# Reading an antibody interface with a ubiquitin-like domain

The target is a ubiquitin-like domain-containing protein from the fish group Percomorphaceae, possibly just one domain of it.

Target sequence: MGKIYQVVVHGLRGEKMMIDLCNTDEQFKSMTVLQLKEKIAERLPETAGEEALRLIFTDKMLDGNSELLTGFGIQHLSVIQMVMKVPGGLTA

The site takes in a helix, the loop that follows it, a short strand and parts of neighbouring loops. The binder is an antibody Fv.

Starting design: VH: QVQLQQSGPRLVRPSQTLSLTCAISGDSVSSALYFWSWIRQSPSRGLEWLGRTNLGSKRGNDYAVSVKSRITVNPDTSRNQFTLQLNSVTPEDTALYYCARKTLFRTELYIWGQGTLVTVSS VL: QSALTQPASVSGSPGQSITISCTGTSSDVSEDAFISWYQQHPDKAPKVLLYENSKRASGVSSRFSGSKSGNTASLTISGLQAEDQADYHCSSGLSNNTRVFGGGTKLTVL

Backbone model:
Amino acid sequence: MGKIYQVVVHGLRGEKMMIDLCNTDEQFKSMTVLQLKEKIAERLPETAGEEALRLIFTDKMLDGNSELLTGFGIQHLSVIQMVMKVPGGLTA
Amino acid sequence: QVQLQQSGPRLVRPSQTLSLTCAISGDSVSSALYFWSWIRQSPSRGLEWLGRTNLGSKRGNDYAVSVKSRITVNPDTSRNQFTLQLNSVTPEDTALYYCARKTLFRTELYIWGQGTLVTVSS
Amino acid sequence: QSALTQPASVSGSPGQSITISCTGTSSDVSEDAFISWYQQHPDKAPKVLLYENSKRASGVSSRFSGSKSGNTASLTISGLQAEDQADYHCSSGLSNNTRVFGGGTKLTVL
């Protein structure tokens, strides 16, 4: 039985989404920000409109699509904040 | 490099259906990351966002209220393209039509096709 | 008409500053919505200048600046140059997950 690697995404209305990423250490170590974004996008309800979504882990924006999740220190059950609007704050 | 190439008729008669195609290179129409959109421009109305589709998630299409009863945006994964269908056209639908891509996760807005001028006239 | 109102035209002389307004005319445009600005030269597709009310797109001169107060956004072009002669469009997302553009403003550089 393989291990399931997951992250928790805190959504726009305060909901928490458990996102399944992969089921081996090897897969997790090669997972990119782009792949994370794809998995999150597939779970989003109809509420994402013309405004851009942003992903934040701790104090870092997850903007570099080719960067590895482990490079940010993301681990099993890490919490990722999803925001739509960051006026005067975090920006891409 | 992402490019959007438009095709379709330049003249459509009133009451007929306007159909335009946007072929995508460098991206996939089925990606959840992108909204595939249609925007038109006319002297009387300026730029007018018409609608969009996103295939990679549970989200349905969204359309501008002004055209919602007449419009359909259809993705085609086998040809990696998406189409605009606008029913029951009138001369007021005469415009320069653009297809465009917007990403869900970036603030970069649209990558635009070259535009197709469509005249609705008898 | 459009939920975003812009003046139809503005003009200025080289070296002057001009401001183009974009005002939400109904409750459909949230005070919290981001405004984007596009420049369009003749026979070309629109090009983004500003996004998120005031942020410049890559390669856009610092002569272009933006602000938003309440339901009115402003684009200011300082040090006006002949090449700035173009149409300028504002845009906003709406609460129903759609988008609207203003009617556009033709800038003439005299």
């Amino acid at each position: 039985m393989g291990k399931i690697y997951q992250v928790v995404v805190h959504g726009l209305r305060g909901e928490k989404m458990m996102i399944d990423l992969c089921n081996t250490d090897e897969q997790f170590k090669s997972m990119t920000v782009l792949q994370l974004k794809e998995k999150i996008a597939e779970r989003l309800p109809e509420t994402a409109g013309e405004e851009a979504l942003r992903l934040i882990f701790t104090d870092k924006m997850l903007d570099g699509n080719s960067e590895l999740l482990t490079g940010f220190g993301i681990q099993h059950l890490s919490v990722i904040q999803m925001v739509m609007k960051v006026p005067g704050g975090l920006t891409a | 490099q992402v490019q959007l190439q438009q095709s379709g008729p330049r003249l459509v008669r009133p009451s007929q259906t306007l159909s335009l195609t946007c072929a995508i290179s460098g991206d996939s129409v089925s990606s959840a990351l992108y909204f595939w959109s249609w925007i038109r421009q006319s002297p009387s109305r300026g730029l007018e966002w018409l609608g969009r589709t996103n295939l990679g998630s549970k989200r349905g299409n969204d359309y501008a209220v002004s055209v919602k009863s007449r419009i359909t945006v259809n993705p085609d994964t086998s040809r990696n393209q998406f189409t605009l269908q606008l029913n029951s056209v009138t001369p007021e639908d005469t415009a320069l039509y653009y297809c465009a891509r917007k990403t869900l996760f970036r603030t970069e807005l649209y990558i635009w096709g070259q535009g197709t001028l469509v005249t609705v006239s008898s | 008409q459009s939920a975003l109102t812009q003046p139809a035209s503005v003009s200025g002389s080289p070296g002057q500053s001009i401001t183009i307004s974009c005002t939400g005319t109904s409750s459909d445009v949230s005070e919290d919505a981001f405004i984007s600005w596009y420049q369009q030269h003749p026979d070309k597709a629109p090009k983004v200048l500003l996004y998120e009310n005031s942020k410049r797109a890559s390669g856009v001169s610092s002569r272009f600046s933006g602000s938003k107060s309440g339901n009115t956004a402003s684009l200011t072009i300082s040090g006006l140059q002949a090449e700035d002669q173009a149409d300028y469009h504002c845009s906003s997302g709406l609460s129903n997950n759609t988008r609207v553009f203003g009617g556009g403003t033709k800038l003439t550089v005299l």

All structures and binding outcomes here are computed predictions, and none comes from an experiment. Numbering runs sequentially along each chain; binder residues are marked VH or VL, and unmarked residues are the target's. Each candidate is built on, and compared with, the baseline: the best design so far.

## Candidate 1

Q: Is VL Glu52→Ser + VL Arg99→Asn bad news for binding?

A: Yes, predicted binding suffers badly. In the baseline, VL Glu52 in CDR-L2 forms a salt bridge with Arg54, while VL Arg99 in CDR-L3 forms one with Glu50 and hydrogen-bonds to its backbone. The candidate cannot be placed reliably. Neutral side chains would forfeit both charge pairs, though their separate costs are unknown.

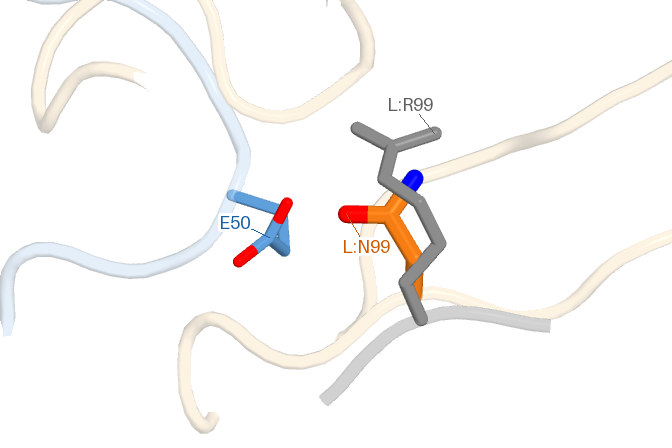
VL Arg99→Asn near target Glu50, overlaid on the earlier pose, with the old side chain gray, the new one orange and the target blue. The close-ups each come from a single predicted structure, whose polar contacts are dashed; the description keeps to bonds found in a majority of the models.

## Candidate 2

Q: What does VH Arg59→Tyr + VH Phe105→Gln do to the strength of the complex?

A: It greatly weakens the modelled complex. VH Arg59 in CDR-H2 rests against Glu46, and VH Phe105 in CDR-H3 nestles among Lys37, Leu53 and Leu55. No dependable pose emerges. Polar glutamine plausibly suits that greasy patch poorly, but either change could be responsible.

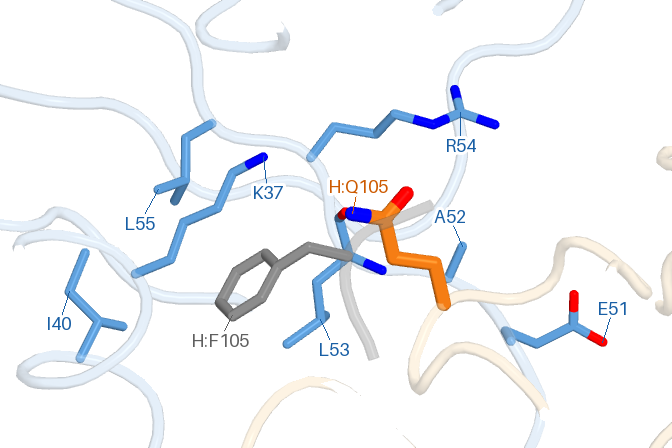
VH Phe105→Gln on the earlier pose, with target Lys37, Ile40 and Glu51 through Leu55.

## Candidate 3

Q: Is VL Glu52→Tyr likely to make the binder stickier?

A: No, it is predicted to be far less sticky, and its placement is uncertain. Tyrosine adds bulk and removes the negative charge facing Arg54. Because this change comes alone, it suggests more directly that the salt bridge matters.

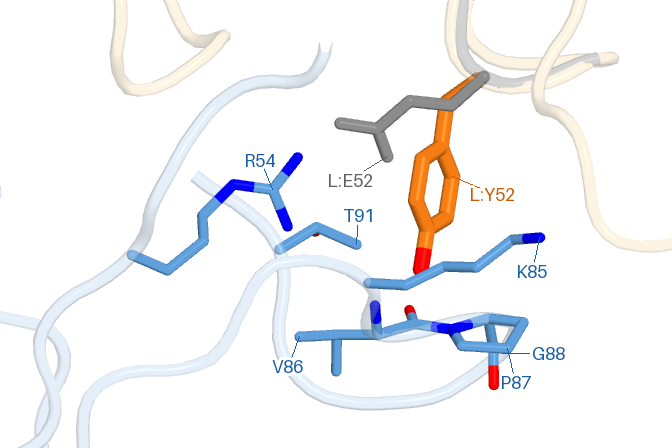
VL Glu52→Tyr on the earlier pose, with target Arg54, Lys85 through Gly88, and Thr91.

## Candidate 4

Q: Is VH Ala32→Gly a gain-of-affinity substitution?

A: No, it reduces predicted affinity. This CDR-H1 alanine lies against Ala41 and Glu42 on the helix. Glycine removes its methyl group and may loosen the loop, although there is no trustworthy pose to confirm that.

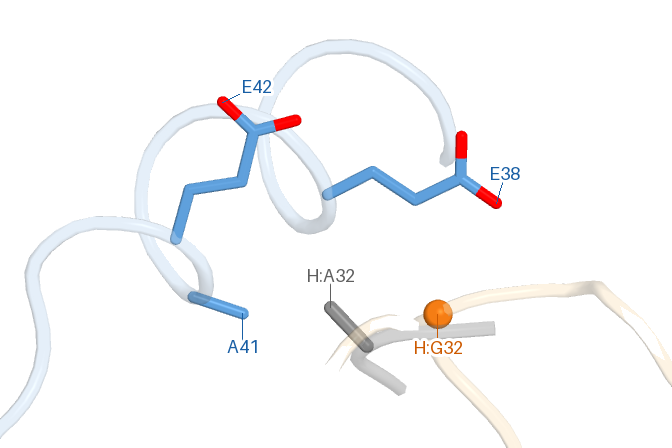
VH Ala32→Gly beside target Glu38, Ala41 and Glu42.

## Candidate 5

Q: Does the VH Leu104→Phe variant retain less affinity than the baseline?

A: Yes, it is computed to retain less. This CDR-H3 leucine touches Ala41 and Leu53, and its backbone hydrogen-bonds to that of Leu53. The new arrangement is unresolved, but a rigid, larger ring may fit poorly where two backbones approach so closely.

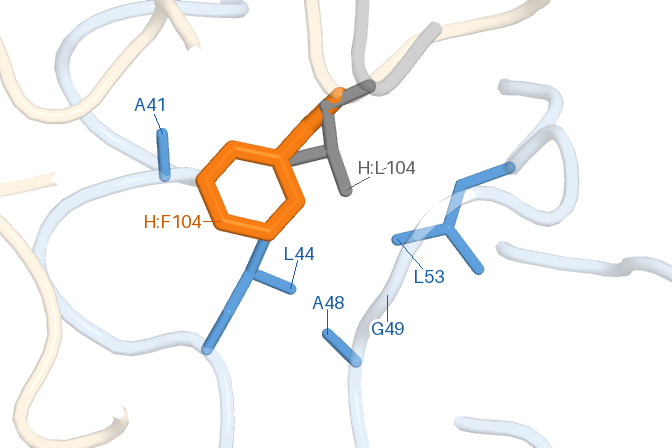
VH Leu104→Phe among target Ala41, Leu44, Ala48, Gly49 and Leu53.

## Candidate 6

Q: Frankly, is VH Arg106→Gly bad news for binding?

A: No, good news: predicted binding rises. The arginine in CDR-H3 only grazes Ala52 and Leu53, whereas glycine makes a backbone-to-backbone hydrogen bond with Leu53. VH Leu104 gains contact with Ala48 and VH Phe105 with Ile40, though VL Asp32 stops packing against Lys85. Shedding a long side chain probably lets the loop settle closer. This becomes the baseline.

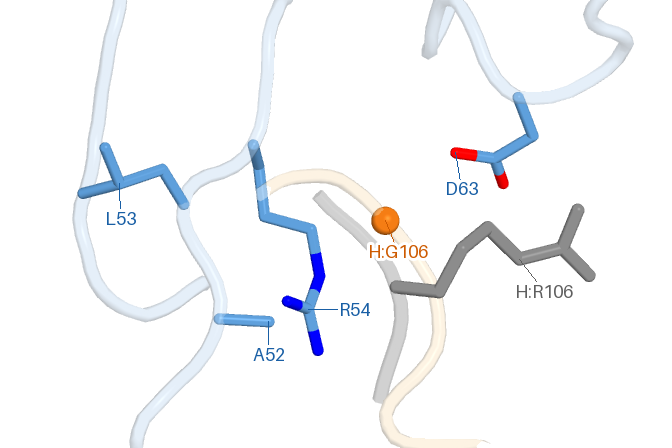
VH Arg106→Gly with target Ala52, Leu53, Arg54 and Asp63.

## Candidate 7

Q: What does VH Thr103→Ser + VL Asn97→Gly do to the strength of the complex?

A: It strengthens the predicted complex. Neither residue at VH 103 in CDR-H3 keeps a steady hold on the target. In CDR-L3, asparagine's contact with Gly49 gives way to a hydrogen bond between the glycine and Glu50 backbones. VH Arg59 reaches Leu44 and VL Asp32 packs against Lys85 again, while VH Leu104 loses its packing with Leu53. The new bond may help, but neither change is tested alone. Both carry forward.

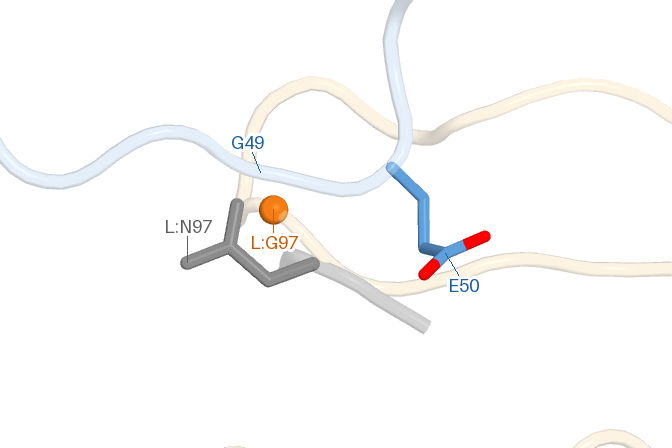
VL Asn97→Gly beside target Gly49 and Glu50.

## Candidate 8

Q: Is VH Ala32→Gly + VH Arg52→Gln likely to make the binder stickier?

A: No, it is expected to be much less sticky. VH Gly32 only brushes Ala41, and VH Gln52 in CDR-H2 loses arginine's light contact with Thr47 through Glu50. The binder shifts, parting VH Trp49 from Glu50 and breaking hydrogen bonds from VH Ser57 and VH Arg59 to the helix backbone. The glycine was unfavorable alone on an earlier baseline; glutamine may add to the cost.

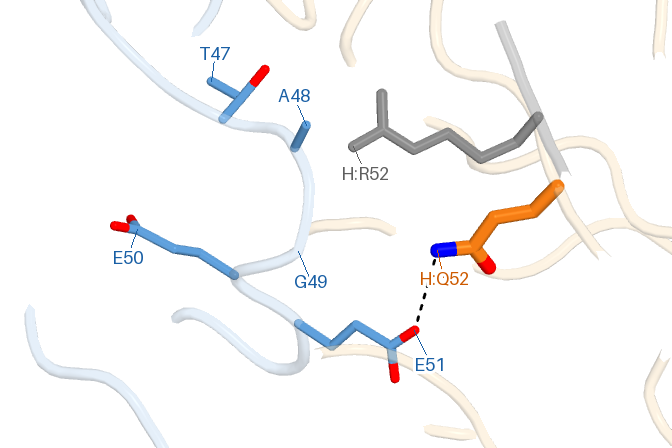
VH Arg52→Gln with target Thr47 through Glu51.

## Candidate 9

Q: Is VL Leu94→Ile a gain-of-affinity substitution?

A: No, computed affinity falls. Both side chains at this CDR-L3 position merely skim Glu51, so direct contact does not explain it. Elsewhere, VL Ser30 gains a hydrogen bond to Lys85, but VL Asp32 loses its salt bridge there and VH Ser57 its bond to the Glu42 backbone. The altered shape may act through neighbouring loops.

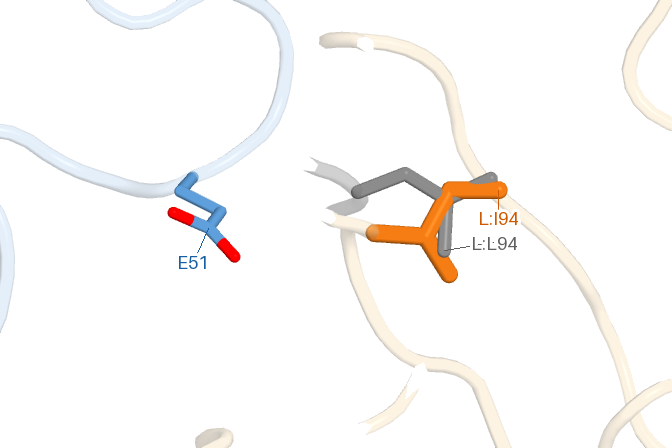
VL Leu94→Ile near target Glu51.

## Candidate 10

Q: Does the VH Phe35→Thr + VH Leu104→Glu variant retain less affinity than the baseline?

A: Yes, far less in the prediction, with no reliable placement. VH Phe35 in CDR-H1 covers Gly49, and VH Leu104 pairs its backbone with Leu53. Threonine offers less surface, while glutamate brings charge into largely nonpolar surroundings near acidic Glu50. Either could contribute.

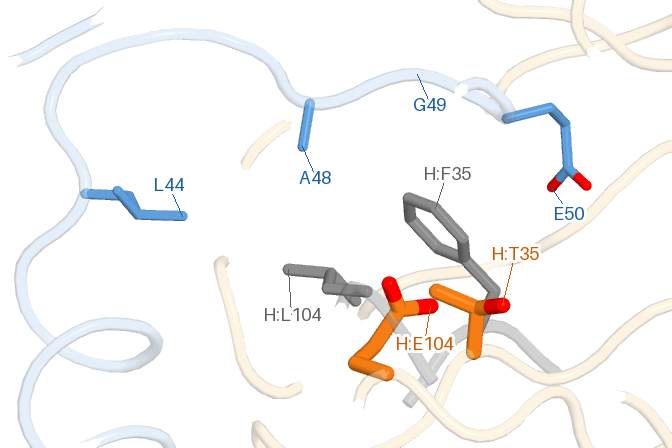
VH Phe35→Thr + VH Leu104→Glu on the earlier pose, with target Leu44, Ala48, Gly49 and Glu50.

## Candidate 11

Q: Is VH Glu108→His bad news for binding?

A: No, good news: modelled binding improves. The CDR-H3 glutamate hydrogen-bonds to Asn65, while histidine has no lasting target contact. VH Leu104 picks up Thr47, but VH Ser57 and VH Arg59 lose their bonds to the helix, and the latter also leaves Leu44. These contacts do not explain the gain; less negative charge facing an acidic site is one possibility. This is the new baseline.

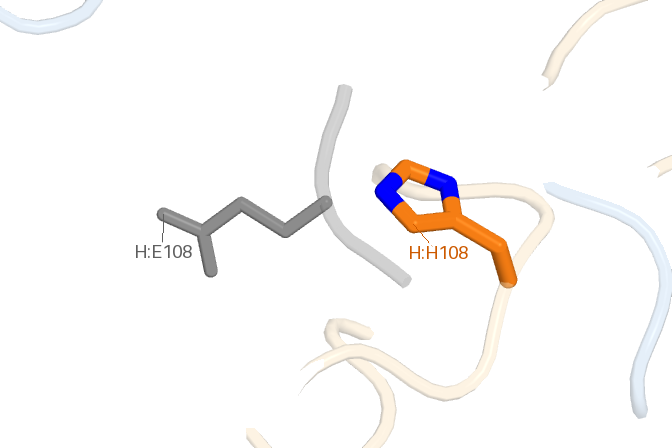
VH Glu108→His with the old binder overlaid on the new pose and no target residue near enough to draw.

## Candidate 12

Q: What does VH Tyr110→Asp do to the strength of the complex?

A: Nothing notable is predicted. This CDR-H3 tyrosine hydrogen-bonds to Glu50 in the starting design, but by now neither it nor aspartate engages the target consistently, which may explain the tolerance. VH Leu104 trades Thr47 for Ala48. The baseline keeps tyrosine.

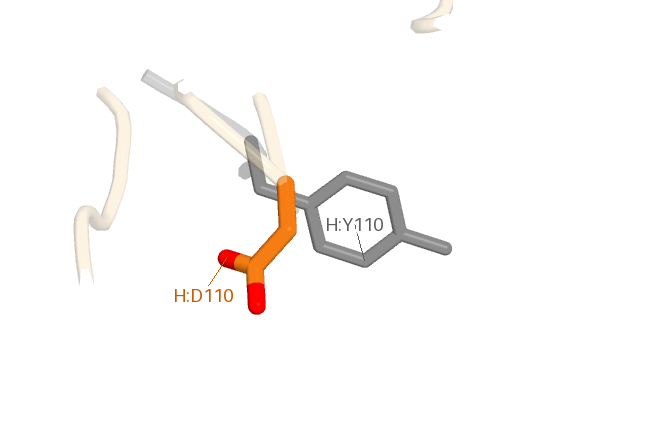
VH Tyr110→Asp, with no target residue close enough to show.

## Candidate 13

Q: Is VH Gly106→Leu likely to make the binder stickier?

A: No, it is predicted to be far less sticky. Glycine now sits lightly against Glu50 and Ala52, and leucine finds no steady partner. The binder moves: VH Tyr110 regains its bond to Glu50, but VH Phe35 leaves Ala48 and VL Lys55 loses its salt bridge with Asp63. With both arginine and leucine trailing glycine, this position seems to need smallness or backbone freedom.

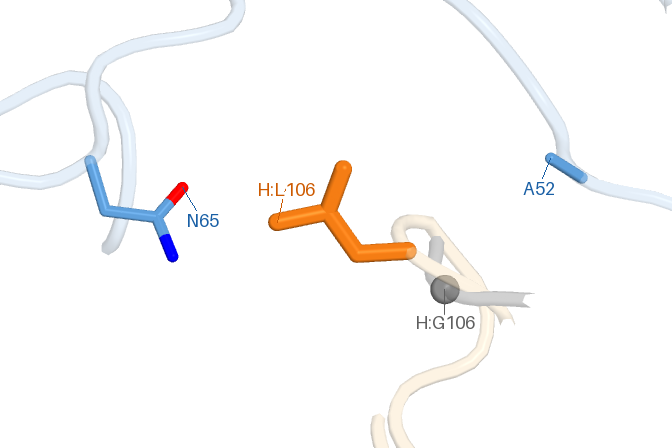
VH Gly106→Leu with target Ala52 and Asn65.

## Candidate 14

Q: Does VL Phe34→Val + VL Arg99→Lys bring a gain of affinity?

A: No, predicted affinity drops. VL Phe34 in CDR-L1 lies against Arg54, whereas valine touches Val86 instead. VL Lys99 still meets Glu50, but without arginine's salt bridge or hydrogen bond to the backbone, and VH Leu104 loses Thr47. Positive charge alone may not replace arginine's forked set of donors, though the lost ring could also matter.

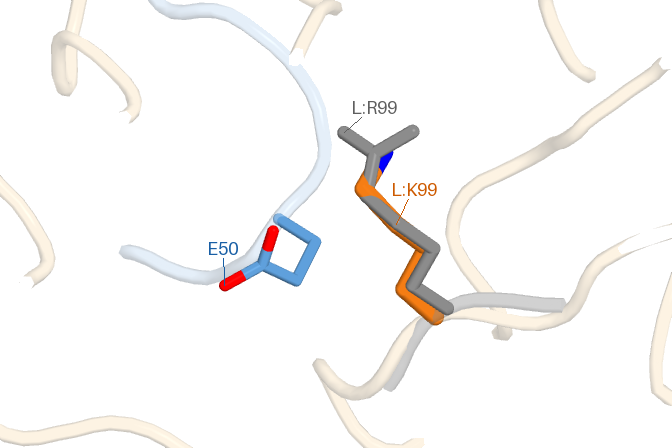
VL Arg99→Lys beside target Glu50.

## Candidate 15

Q: Does the VH Phe35→Leu + VL Gly97→Lys variant retain less affinity than the baseline?

A: No, computed affinity is about the same. Phenylalanine's packing against Ala48 and Gly49 becomes a glancing touch along that loop, and VL Lys97 contacts Gly49 in place of glycine's backbone bond to Glu50. New contacts may compensate: VH Arg52 settles against Gly49 and Glu50, and VH Lys102 bonds to the Glu51 backbone. Neither change is kept.

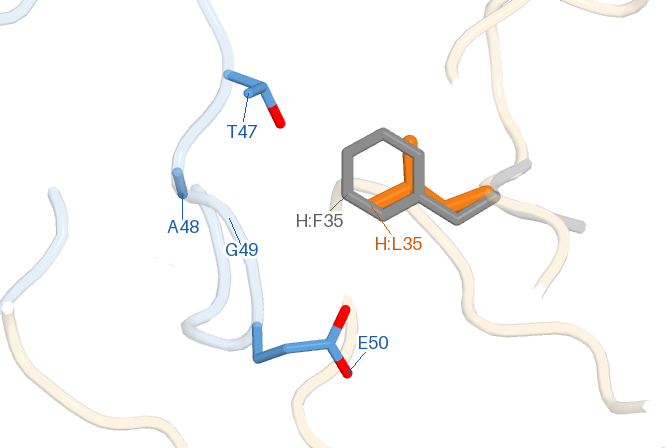
VH Phe35→Leu with target Thr47 through Glu50.

## Candidate 16

Q: Plainly put, is VL Leu94→Phe bad news for binding?

A: Yes, predicted binding suffers greatly. Leucine's faint contact with Glu51 disappears and the binder repositions. VH Phe35 exchanges Ala48 for Glu50 and VH Leu104 leaves Thr47, although VH Gly106 recovers its backbone bond with Leu53. Together with the isoleucine result, this suggests that leucine supports the shape of the binding surface.

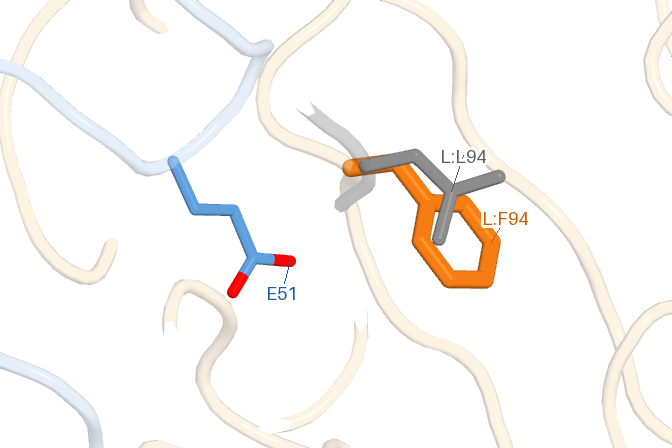
VL Leu94→Phe near target Glu51.

## Candidate 17

Q: What does VH Lys102→Phe do to the strength of the complex?

A: It sharply weakens the modelled complex, leaving no credible pose. This CDR-H3 lysine lies against Glu50. A bulky, uncharged ring is presumably a poor substitute for a flexible, positive side chain beside that acidic loop.

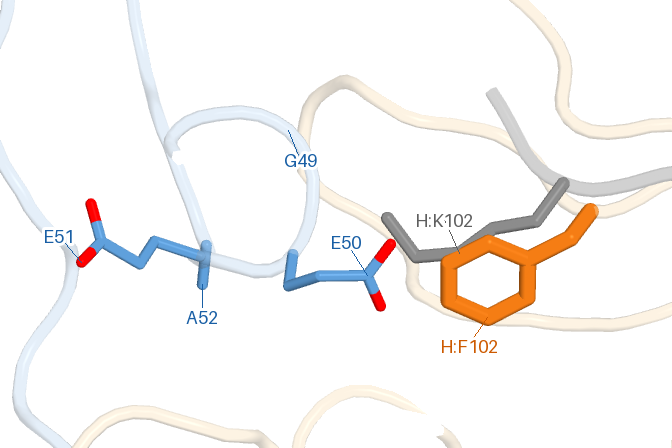
VH Lys102→Phe with target Gly49 through Ala52.

## The final design and what the target wants

Candidate 11 is the best overall, carrying VH Thr103→Ser + VH Arg106→Gly + VH Glu108→His + VL Asn97→Gly. Its predicted binding is far better than the starting design's, and its interface is modelled with moderate confidence.

Final design: VH: QVQLQQSGPRLVRPSQTLSLTCAISGDSVSSALYFWSWIRQSPSRGLEWLGRTNLGSKRGNDYAVSVKSRITVNPDTSRNQFTLQLNSVTPEDTALYYCARKSLFGTHLYIWGQGTLVTVSS VL: QSALTQPASVSGSPGQSITISCTGTSSDVSEDAFISWYQQHPDKAPKVLLYENSKRASGVSSRFSGSKSGNTASLTISGLQAEDQADYHCSSGLSNGTRVFGGGTKLTVL

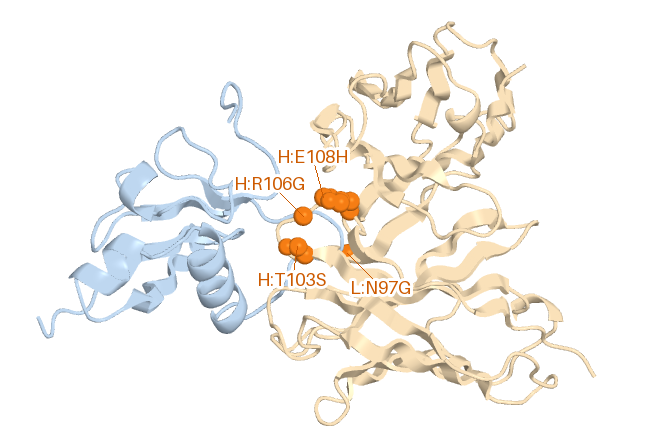
The final complex, with the target pale blue, the binder pale orange and side chains that differ from the start as orange spheres.

The predictions favor charges matched to their neighbours. Target Glu50 is met by VL Arg99 and VH Lys102, with framework VH Trp49 alongside. Target Arg54 pairs with acidic VL Glu52 and rests against VL Phe34. Further salt bridges join VL Asp32 to Lys85 and VL Lys55 to Asp63.

Along the helix, loop and strand, they favor well-fitted nonpolar side chains: small VH Ala32, aliphatic VH Leu104 with its backbone bonded to Leu53, and probably aromatic VH Phe105. Glycine is preferred at VH 106, and histidine over glutamate at VH 108. VH Phe35 and VL Gly97 also meet the target loop, though they can be replaced together by leucine and lysine with little predicted effect.

The predictions argue against removing the partners of Glu50 and Arg54, adding bulk at VH 104 or VH 106, and trimming VH Ala32. They also favor keeping VL Leu94, which hardly touches the target yet tolerates neither replacement tried.